# A nanobody against a DUF6129 domain-containing protein

The nanobody covers a surface made mostly of two loops and their neighbouring strands on a DUF6129 domain-containing protein from Alphaproteobacteria. All structures here are predicted, and the binding outcomes are computed from their interfaces rather than measured.

Target sequence: MSDAAAFDLHRVDTPLIDDPLIDAVMARITADGVGEGAVMGLRKAWPDIHFTYCLDDDIWALEPYREARGFNIYLVTGRYHCLSFTGDIGDATGLVIASLDDGGGA

Starting nanobody, numbered sequentially rather than by an antibody scheme: QVQLQESGGGLVQAGGSLRLSCAASGSTFSINIMGWYRQAPGKEREFVAAILSDGTTNYADSVKGRFTISRDNAKNTVYLQMNSLKPEDTAVYYCAVSQGLQLRPGYWGQGTQVTVSS

The predicted pose of the binder on its target:
Amino acid sequence: MSDAAAFDLHRVDTPLIDDPLIDAVMARITADGVGEGAVMGLRKAWPDIHFTYCLDDDIWALEPYREARGFNIYLVTGRYHCLSFTGDIGDATGLVIASLDDGGGA
Amino acid sequence: QVQLQESGGGLVQAGGSLRLSCAASGSTFSINIMGWYRQAPGKEREFVAAILSDGTTNYADSVKGRFTISRDNAKNTVYLQMNSLKPEDTAVYYCAVSQGLQLRPGYWGQGTQVTVSS
């Protein structure tokens, strides 16, 4: 039972991340450059969302949720357990920003 | 701090089947991606299959429909069921895992030889 402070437990089922938010994230990375510095800015802008930076060597041939010049976006969820990759944006609570190698190595 | 132990390789005739296993031990709590790669003589190592902690799978086009990856979370073990084997599947097969939200494998097995005779 929520109190009068308008804490809305039913909003736990509302998607934390949607495509317009991901569009904004990608635009900011494109403007700022791919790297840990840009990810720090993302964390400041969206403090309720988990952001992780890593290299994407395409070793697993995983299908990213979004592809961009120089980086890919993967969805992650922490809703049920430990953080894990998900293909379902409705469950996503975070994004992995995966930098592509220098373009020559993949 | 993760050790990978592969088993199940060997010699098989074309059209046959093999099942590879790879058991992870040590600091296995944060393993998220498990998978298999292979390397044939004179060729670059290539991706075969991966499985995420939520059970989502991905396969190289060359093995789709013939290979099935699975994992047993209670045993921290990943399997590769290889059916309808062809001579071109001959390679050393490597188990690999990543921890946390890393996409790059952090640990590799020693490799197990699979040889498919015509």
């Amino acid at each position: 039972m929520s109190d009068a402070a308008a804490f809305d437990l039913h909003r736990v089922d509302t998607p934390l991340i949607d495509d317009p938010l991901i569009d904004a994230v990608m635009a900011r990375i494109t403007a700022d450059g791919v790297g840990e510095g840009a990810v720090m800015g993302l964390r400041k802008a969206w403090p309720d969302i988990h952001f992780t930076y890593c290299l994407d060597d395409d070793i697993w041939a995983l299908e990213p949720y979004r592809e961009a010049r120089g980086f890919n976006i993967y969805l992650v969820t922490g809703r049920y357990h430990c953080l894990s990759f998900t293909g379902d944006i409705g469950d996503a609570t975070g994004l992995v920003i995966a930098s592509l190698d220098d373009g020559g190595g993949a | 701090q993760v050790q990978l132990q592969e088993s199940g390789g060997g010699l098989v005739q074309a059209g046959g089947s093999l099942r590879l296993s790879c058991a992870a031990s040590g600091s296995t709590f944060s393993i998220n991606i498990m998978g298999w790669y292979r390397q044939a003589p004179g060729k670059e190592r290539e991706f075969v299959a991966a499985i995420l902690s939520d059970g989502t799978t991905n396969y190289a086009d060359s093995v789709k429909g013939r290979f099935t990856i699975s994992r047993d979370n209670a045993k921290n073990t990943v399997y590769l069921q290889m059916n309808s084997l062809k001579p071109e599947d001959t390679a050393v097969y490597y188990c690999a895992v990543s921890q946390g939200l890393q996409l790059r494998p952090g640990y590799w097995g020693q490799g197990t030889q699979v040889t498919v005779s015509s």

At the start, binder I33, Y37, F47, A96 and P105 surround target W60, while binder I33, L52, L101 and L103 meet target F85. Each round mutates the baseline, the best binder so far.

## Around target W60 and F85

In round 1, I33Y+N58L+R104D ranks lower. It enlarges a CDR1 contact with target W60 and F85, replaces a CDR2 hydrogen bond partner of the target A61 backbone, and reverses a CDR3 charge paired with target D57. Repulsion is plausible, but the variant has no reliable placement to confirm it.

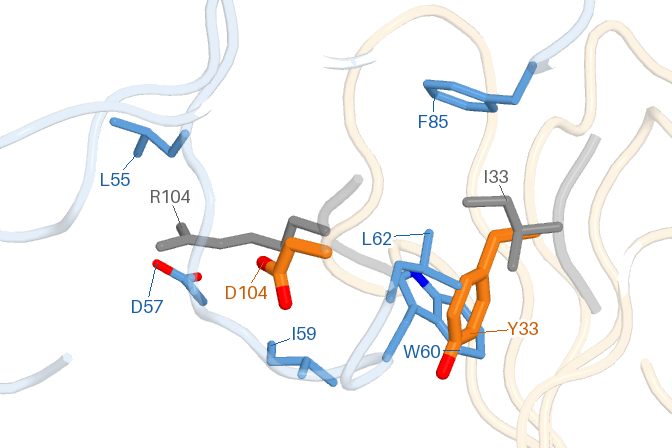
R104D and I33Y are overlaid on the earlier pose near target D57, W60 and F85, with old side chains gray, new ones orange and target residues blue. Throughout, dashed lines are the polar contacts of just the one model drawn; only those that persist from model to model count as bonds in the text.

Round 2, I33M+G100Y+L103Y, is predicted to be neutral, so the baseline stays. Binder M33 adds target L62, Y100 reaches target C82, and Y103 keeps a backbone bond to target W60. Losses elsewhere, including binder R104's salt bridge, may offset the gains.

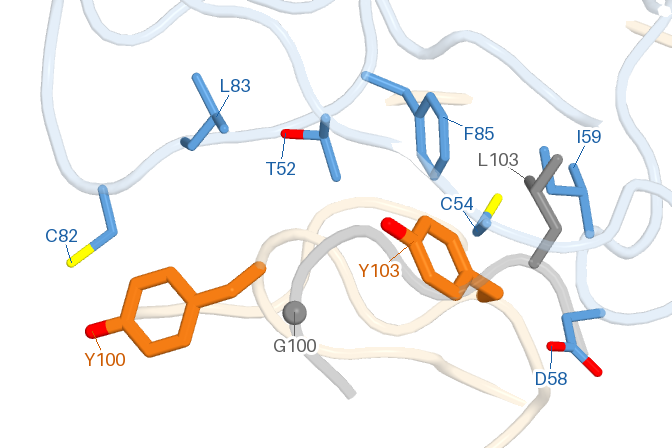
L103Y and G100Y are shown with target C54, I59, C82 and F85.

With A96Y+L101F+R104H in round 3, predicted affinity falls. These CDR3 mutations put rings where alanine meets target W60, leucine fills a hydrophobic patch and arginine pairs with target D57. Crowding is possible, though the new contacts are uncertain.

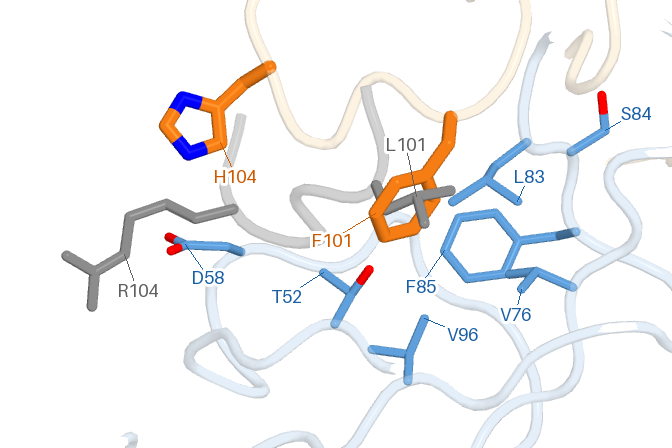
L101F and R104H appear beside target D58, V76, L83 and F85.

Round 4's P105Q is predicted to be tolerated, but is not kept. The CDR3 proline rests on target I59 and W60. The glutamine variant cannot be placed reliably, so contacts do not explain the unchanged rank.

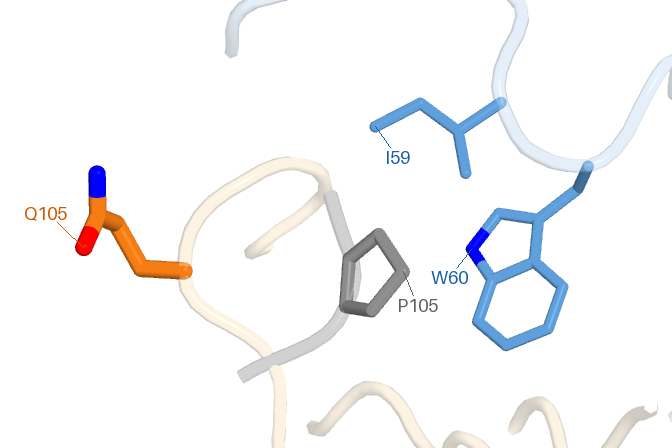
P105Q is overlaid on the earlier pose beside target I59 and W60.

## The target's C82 to T86 segment

In round 5, S53L ranks higher and becomes the baseline. The CDR2 serine only grazes target S84, whereas the larger leucine packs against it. Binder N32 also gains a hydrogen bond to the target F85 backbone, and binder L52 and D54 engage target T86, suggesting a closer fit along this loop.

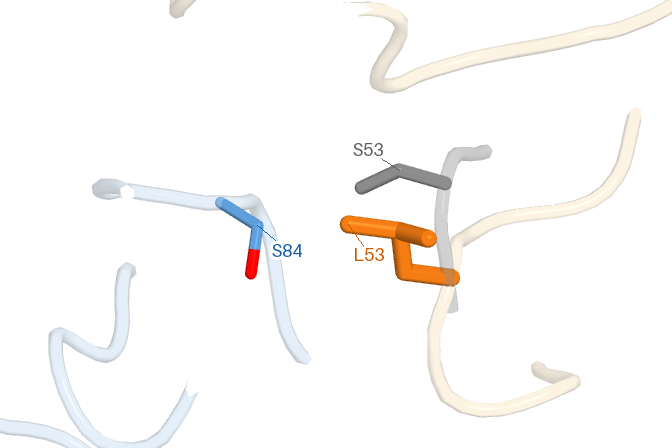
S53L is shown beside target S84.

Round 6, L101N, is predicted to be strongly deleterious. The CDR3 leucine sits against target T52, V76, L83, S84, F85 and V96. Polar asparagine probably gives up that packing without compensation in this background, and no dependable pose emerges.

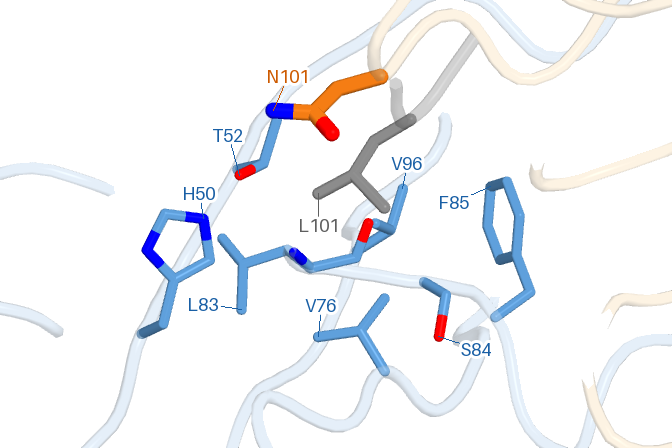
L101N is overlaid on the earlier pose near target V76, L83, F85 and V96.

S30N, in round 7, is predicted to be harmless and is not carried forward. Either CDR1 residue merely brushes target C82, which fits a peripheral position.

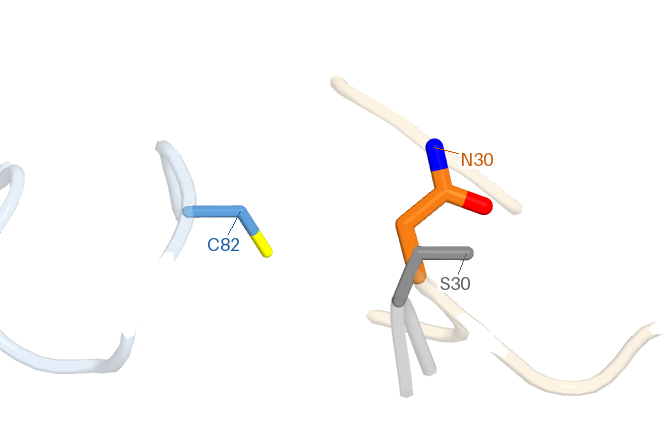
S30N appears next to target C82.

## CDR3 and the target's A61 loop

In round 8, I33D+N58H+L101N ranks far lower. It removes hydrophobic side chains from beside target W60 and F85, introduces a charge there, and changes the partner of the target A61 backbone. With the new arrangement unresolved, the cost cannot be apportioned.

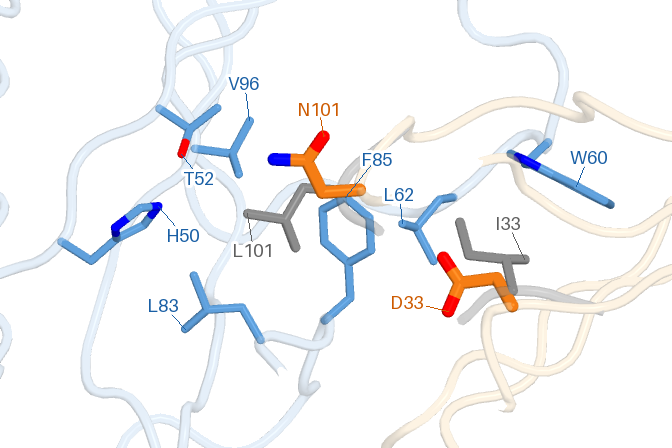
L101N and I33D are overlaid on the earlier pose near target W60, L83 and F85.

Round 9, N58L+G100L+L103M, is predicted to be harmful. Leucine cannot hydrogen-bond to target A61 through its side chain, and CDR3 loses both a flexible glycine and the leucine against target C54, D56, Y74 and F85. Any of these could matter, as the variant's placement is uncertain.

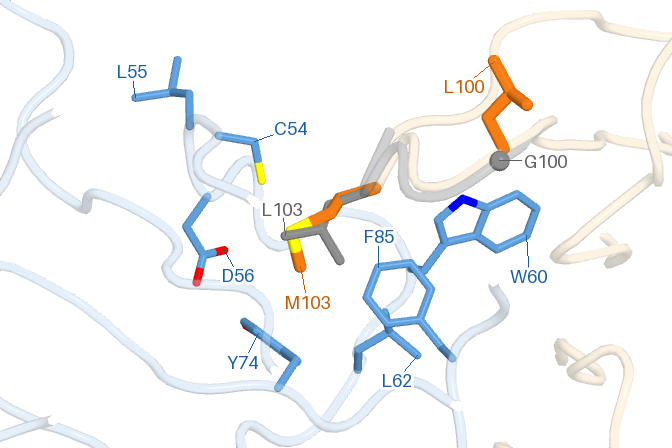
L103M and G100L are shown with target C54, W60, Y74 and F85.

For I31D+L101I+R104K in round 10, predicted affinity falls. Binder I31 has no stable contact, L101 occupies the hydrophobic patch, and R104 now lies against target I59. Isoleucine's different branching may fit the patch poorly, but there is no trustworthy pose to check.

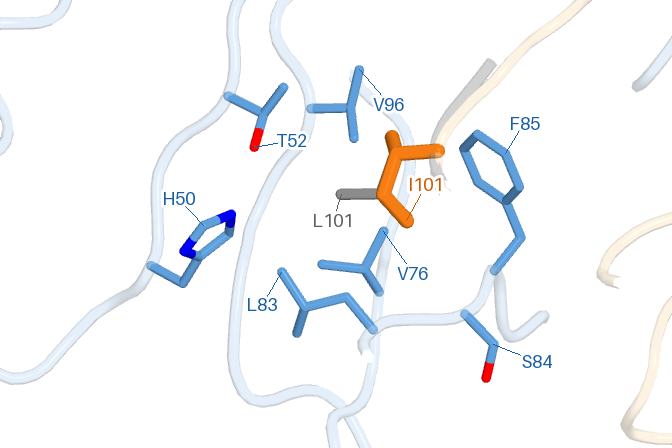
L101I appears among target T52, V76, L83, F85 and V96.

Round 11, N58H+G100A+L101N, ranks far higher and becomes the baseline. The pose shifts. Binder H58 packs against target L62 and E63 and hydrogen-bonds to the latter's side chain and backbone. Binder A100 and N101 meet target C82, with N101 trading the old hydrophobic patch for hydrogen bonds to the target L83 backbone.

Elsewhere, binder K64 gains a salt bridge to target E63, S98 bonds to target W60, and Y37 exchanges target I59 for the A61 backbone. Since L101N ranks far lower alone and with I33D+N58H, its value appears to depend on its companions and the shifted pose.

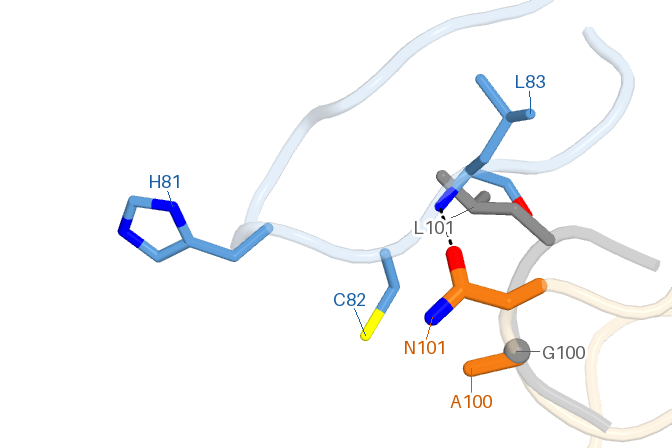
L101N and G100A are shown near target H81, C82 and L83, with the old binder overlaid on the new pose.

## CDR1 and target S84

Round 12's N32T+I33D+Q99L is predicted to be severely damaging. In the baseline, N32 touches target S84, I33 lies against target W60 and F85, and Q99 has no lasting contact. The variant lacks a reliable pose, but burying aspartate against aromatic rings would fit both this result and round 8.

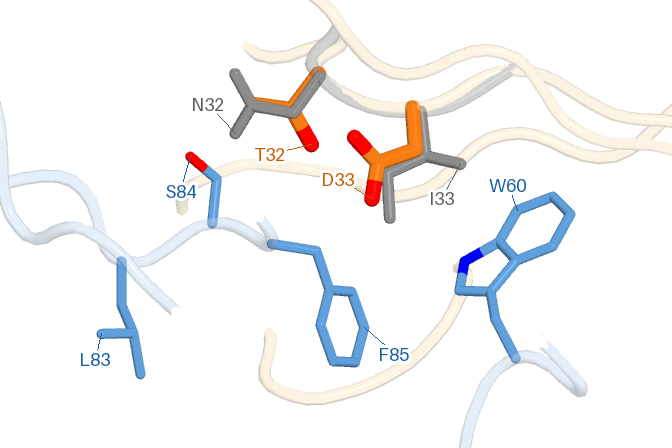
I33D and N32T are overlaid on the earlier pose near target W60, S84 and F85.

With F29S+N32T+L53S in round 13, predicted affinity rises, and all three mutations enter the baseline. Binder T32 keeps the contact with target S84, while positions 29 and 53 make no steady contact before or after. The leucine from round 5 has thus already lost its partner. The contacts do not explain the gain.

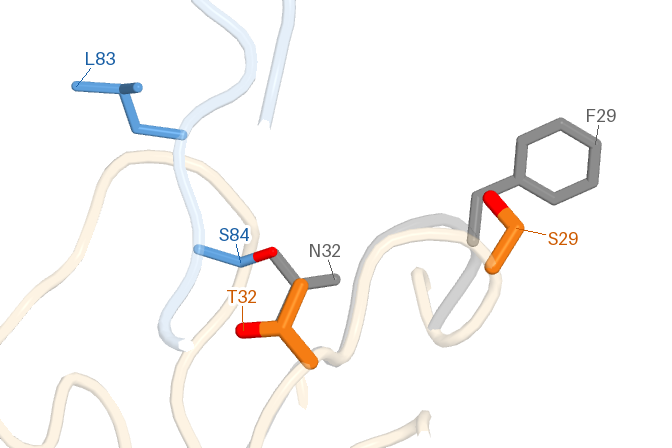
N32T and F29S are shown with target L83 and S84.

## The binder pocket around target W60

In round 14, T56N+A96G+S98D ranks far lower. Binder position 56 still meets target G87, but G96 and D98 scarcely reach target W60, losing packing and a hydrogen bond. That looser enclosure may be responsible, along with lost CDR3 contacts at target C82 and L83.

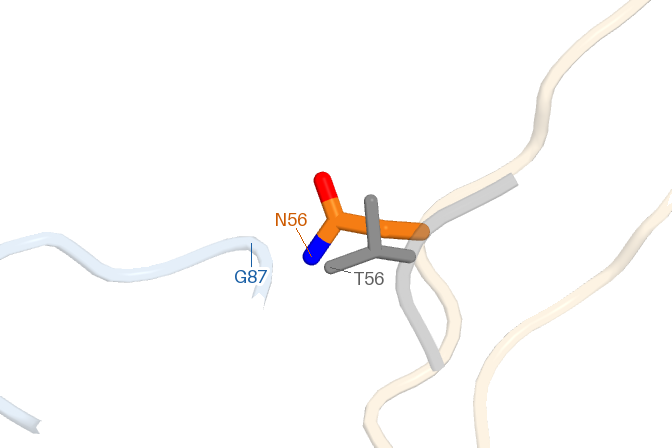
T56N appears beside target G87.

Round 15, G35P, is predicted to be very harmful. This glycine at the end of CDR1 lies just within reach of target W60. Proline adds bulk and removes a backbone hydrogen bond donor, so it may distort the pocket, although the resulting pose is uncertain.

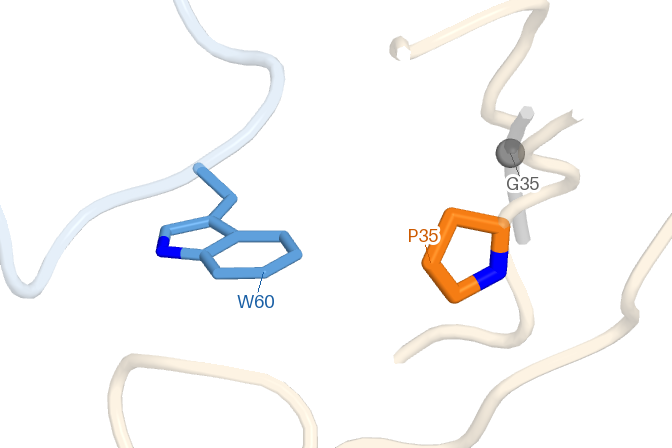
G35P is shown next to target W60.

Under A50P+V97T+R104S in round 16, predicted affinity falls sharply. Binder P50 retains target W60 and adds L62, and position 97 stays marginal, but S104 loses arginine's bond to the target D58 backbone. Binder F47, D54 and T56 also lose contacts, perhaps because proline disturbs CDR2.

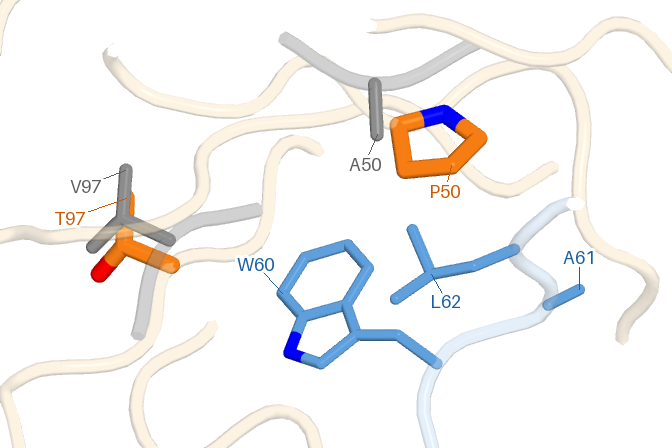
A50P and V97T appear with target W60, A61 and L62.

## CDR2 and CDR3 across both target loops

Round 17, L52A+N101F+L103W, is predicted to be strongly deleterious. It shortens the side chain against target F85 and T86, removes the amide bonding to the target H81 and L83 backbones, and adds bulk beside target I59 and F85. Each is a plausible cost, and the variant cannot be positioned with confidence.

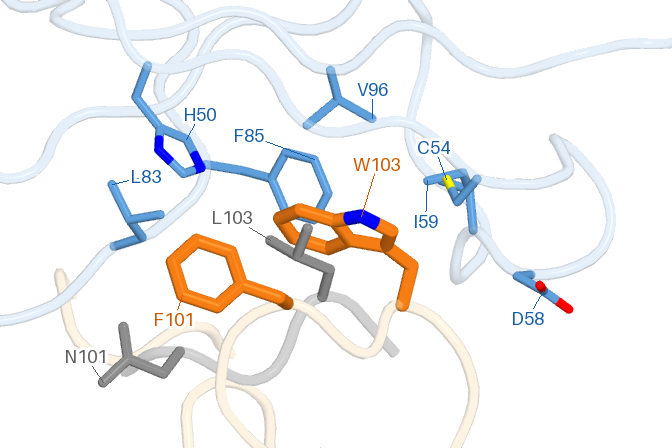
L103W and N101F are shown among target C54, I59, L83 and F85.

In round 18, the reversion H58N ranks far lower. This isolates the CDR2 histidine as important in this baseline. Asparagine presumably cannot reproduce its packing and hydrogen bonds at target L62 and E63, though its own contacts are unresolved.

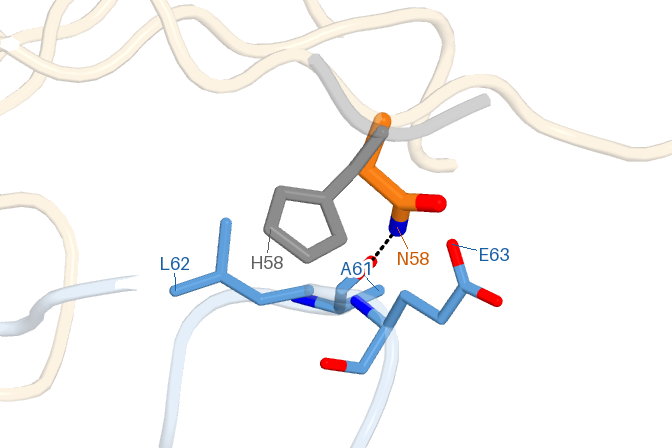
H58N appears beside target A61, L62 and E63.

Round 19's L52M+T56G+A100N is predicted to be highly damaging. Binder M52 meets target L62 instead of F85 and T86, G56 loses target G87, and N100 trades packing on target C82 for a backbone bond to S84. Binder D54 also loses its hydrogen bonds, suggesting that CDR2 slips off this loop.

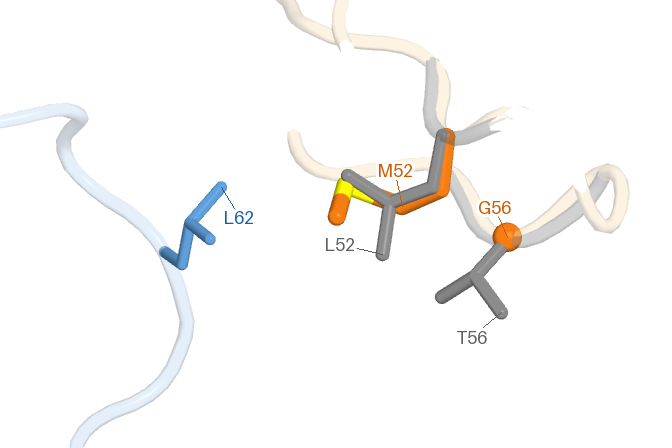
L52M and T56G are shown near target L62, with the old binder overlaid on the new pose.

## The interface as a whole

The best design comes from round 13 and ranks far higher than the start. It carries F29S+N32T+N58H+G100A+L101N, with position 53 back to serine.

Final sequence: QVQLQESGGGLVQAGGSLRLSCAASGSTSSITIMGWYRQAPGKEREFVAAILSDGTTHYADSVKGRFTISRDNAKNTVYLQMNSLKPEDTAVYYCAVSQANQLRPGYWGQGTQVTVSS

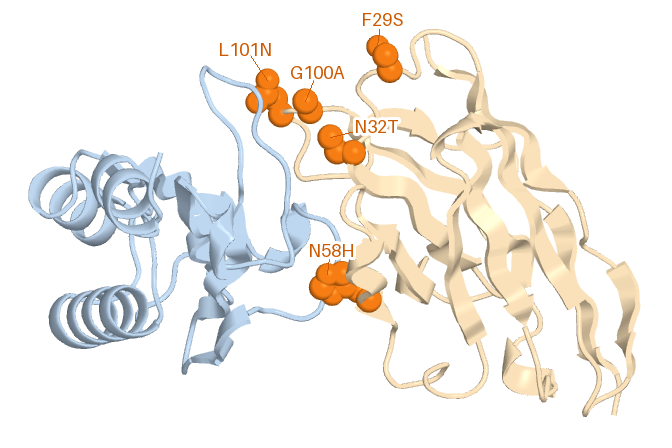
The whole final complex shows the target in pale blue and the binder in pale orange, with side chains that differ from the start as orange spheres.

The predictions favor a snug, mostly hydrophobic pocket for target W60, built from binder I33, Y37, F47, A50, A96 and P105, with a hydrogen bond from S98. Target F85 is served by aliphatic side chains at binder positions 33, 52 and 103.

Around that core, they favor polar contacts. Histidine at binder position 58 has the clearest individual support and joins K64 at target E63. In its company, a small A100 and a hydrogen-bonding N101 suit target H81 to L83. Binder D54 and T56 cover target T86 and G87, and R104 reaches the target D58 backbone.

The predictions argue against proline at binder position 35 and against introducing N101 alone. With less certainty, since the mutations come in groups, they also disfavor aspartate at 33 or 98, proline at 50, phenylalanine at 101, and replacing L52 or R104.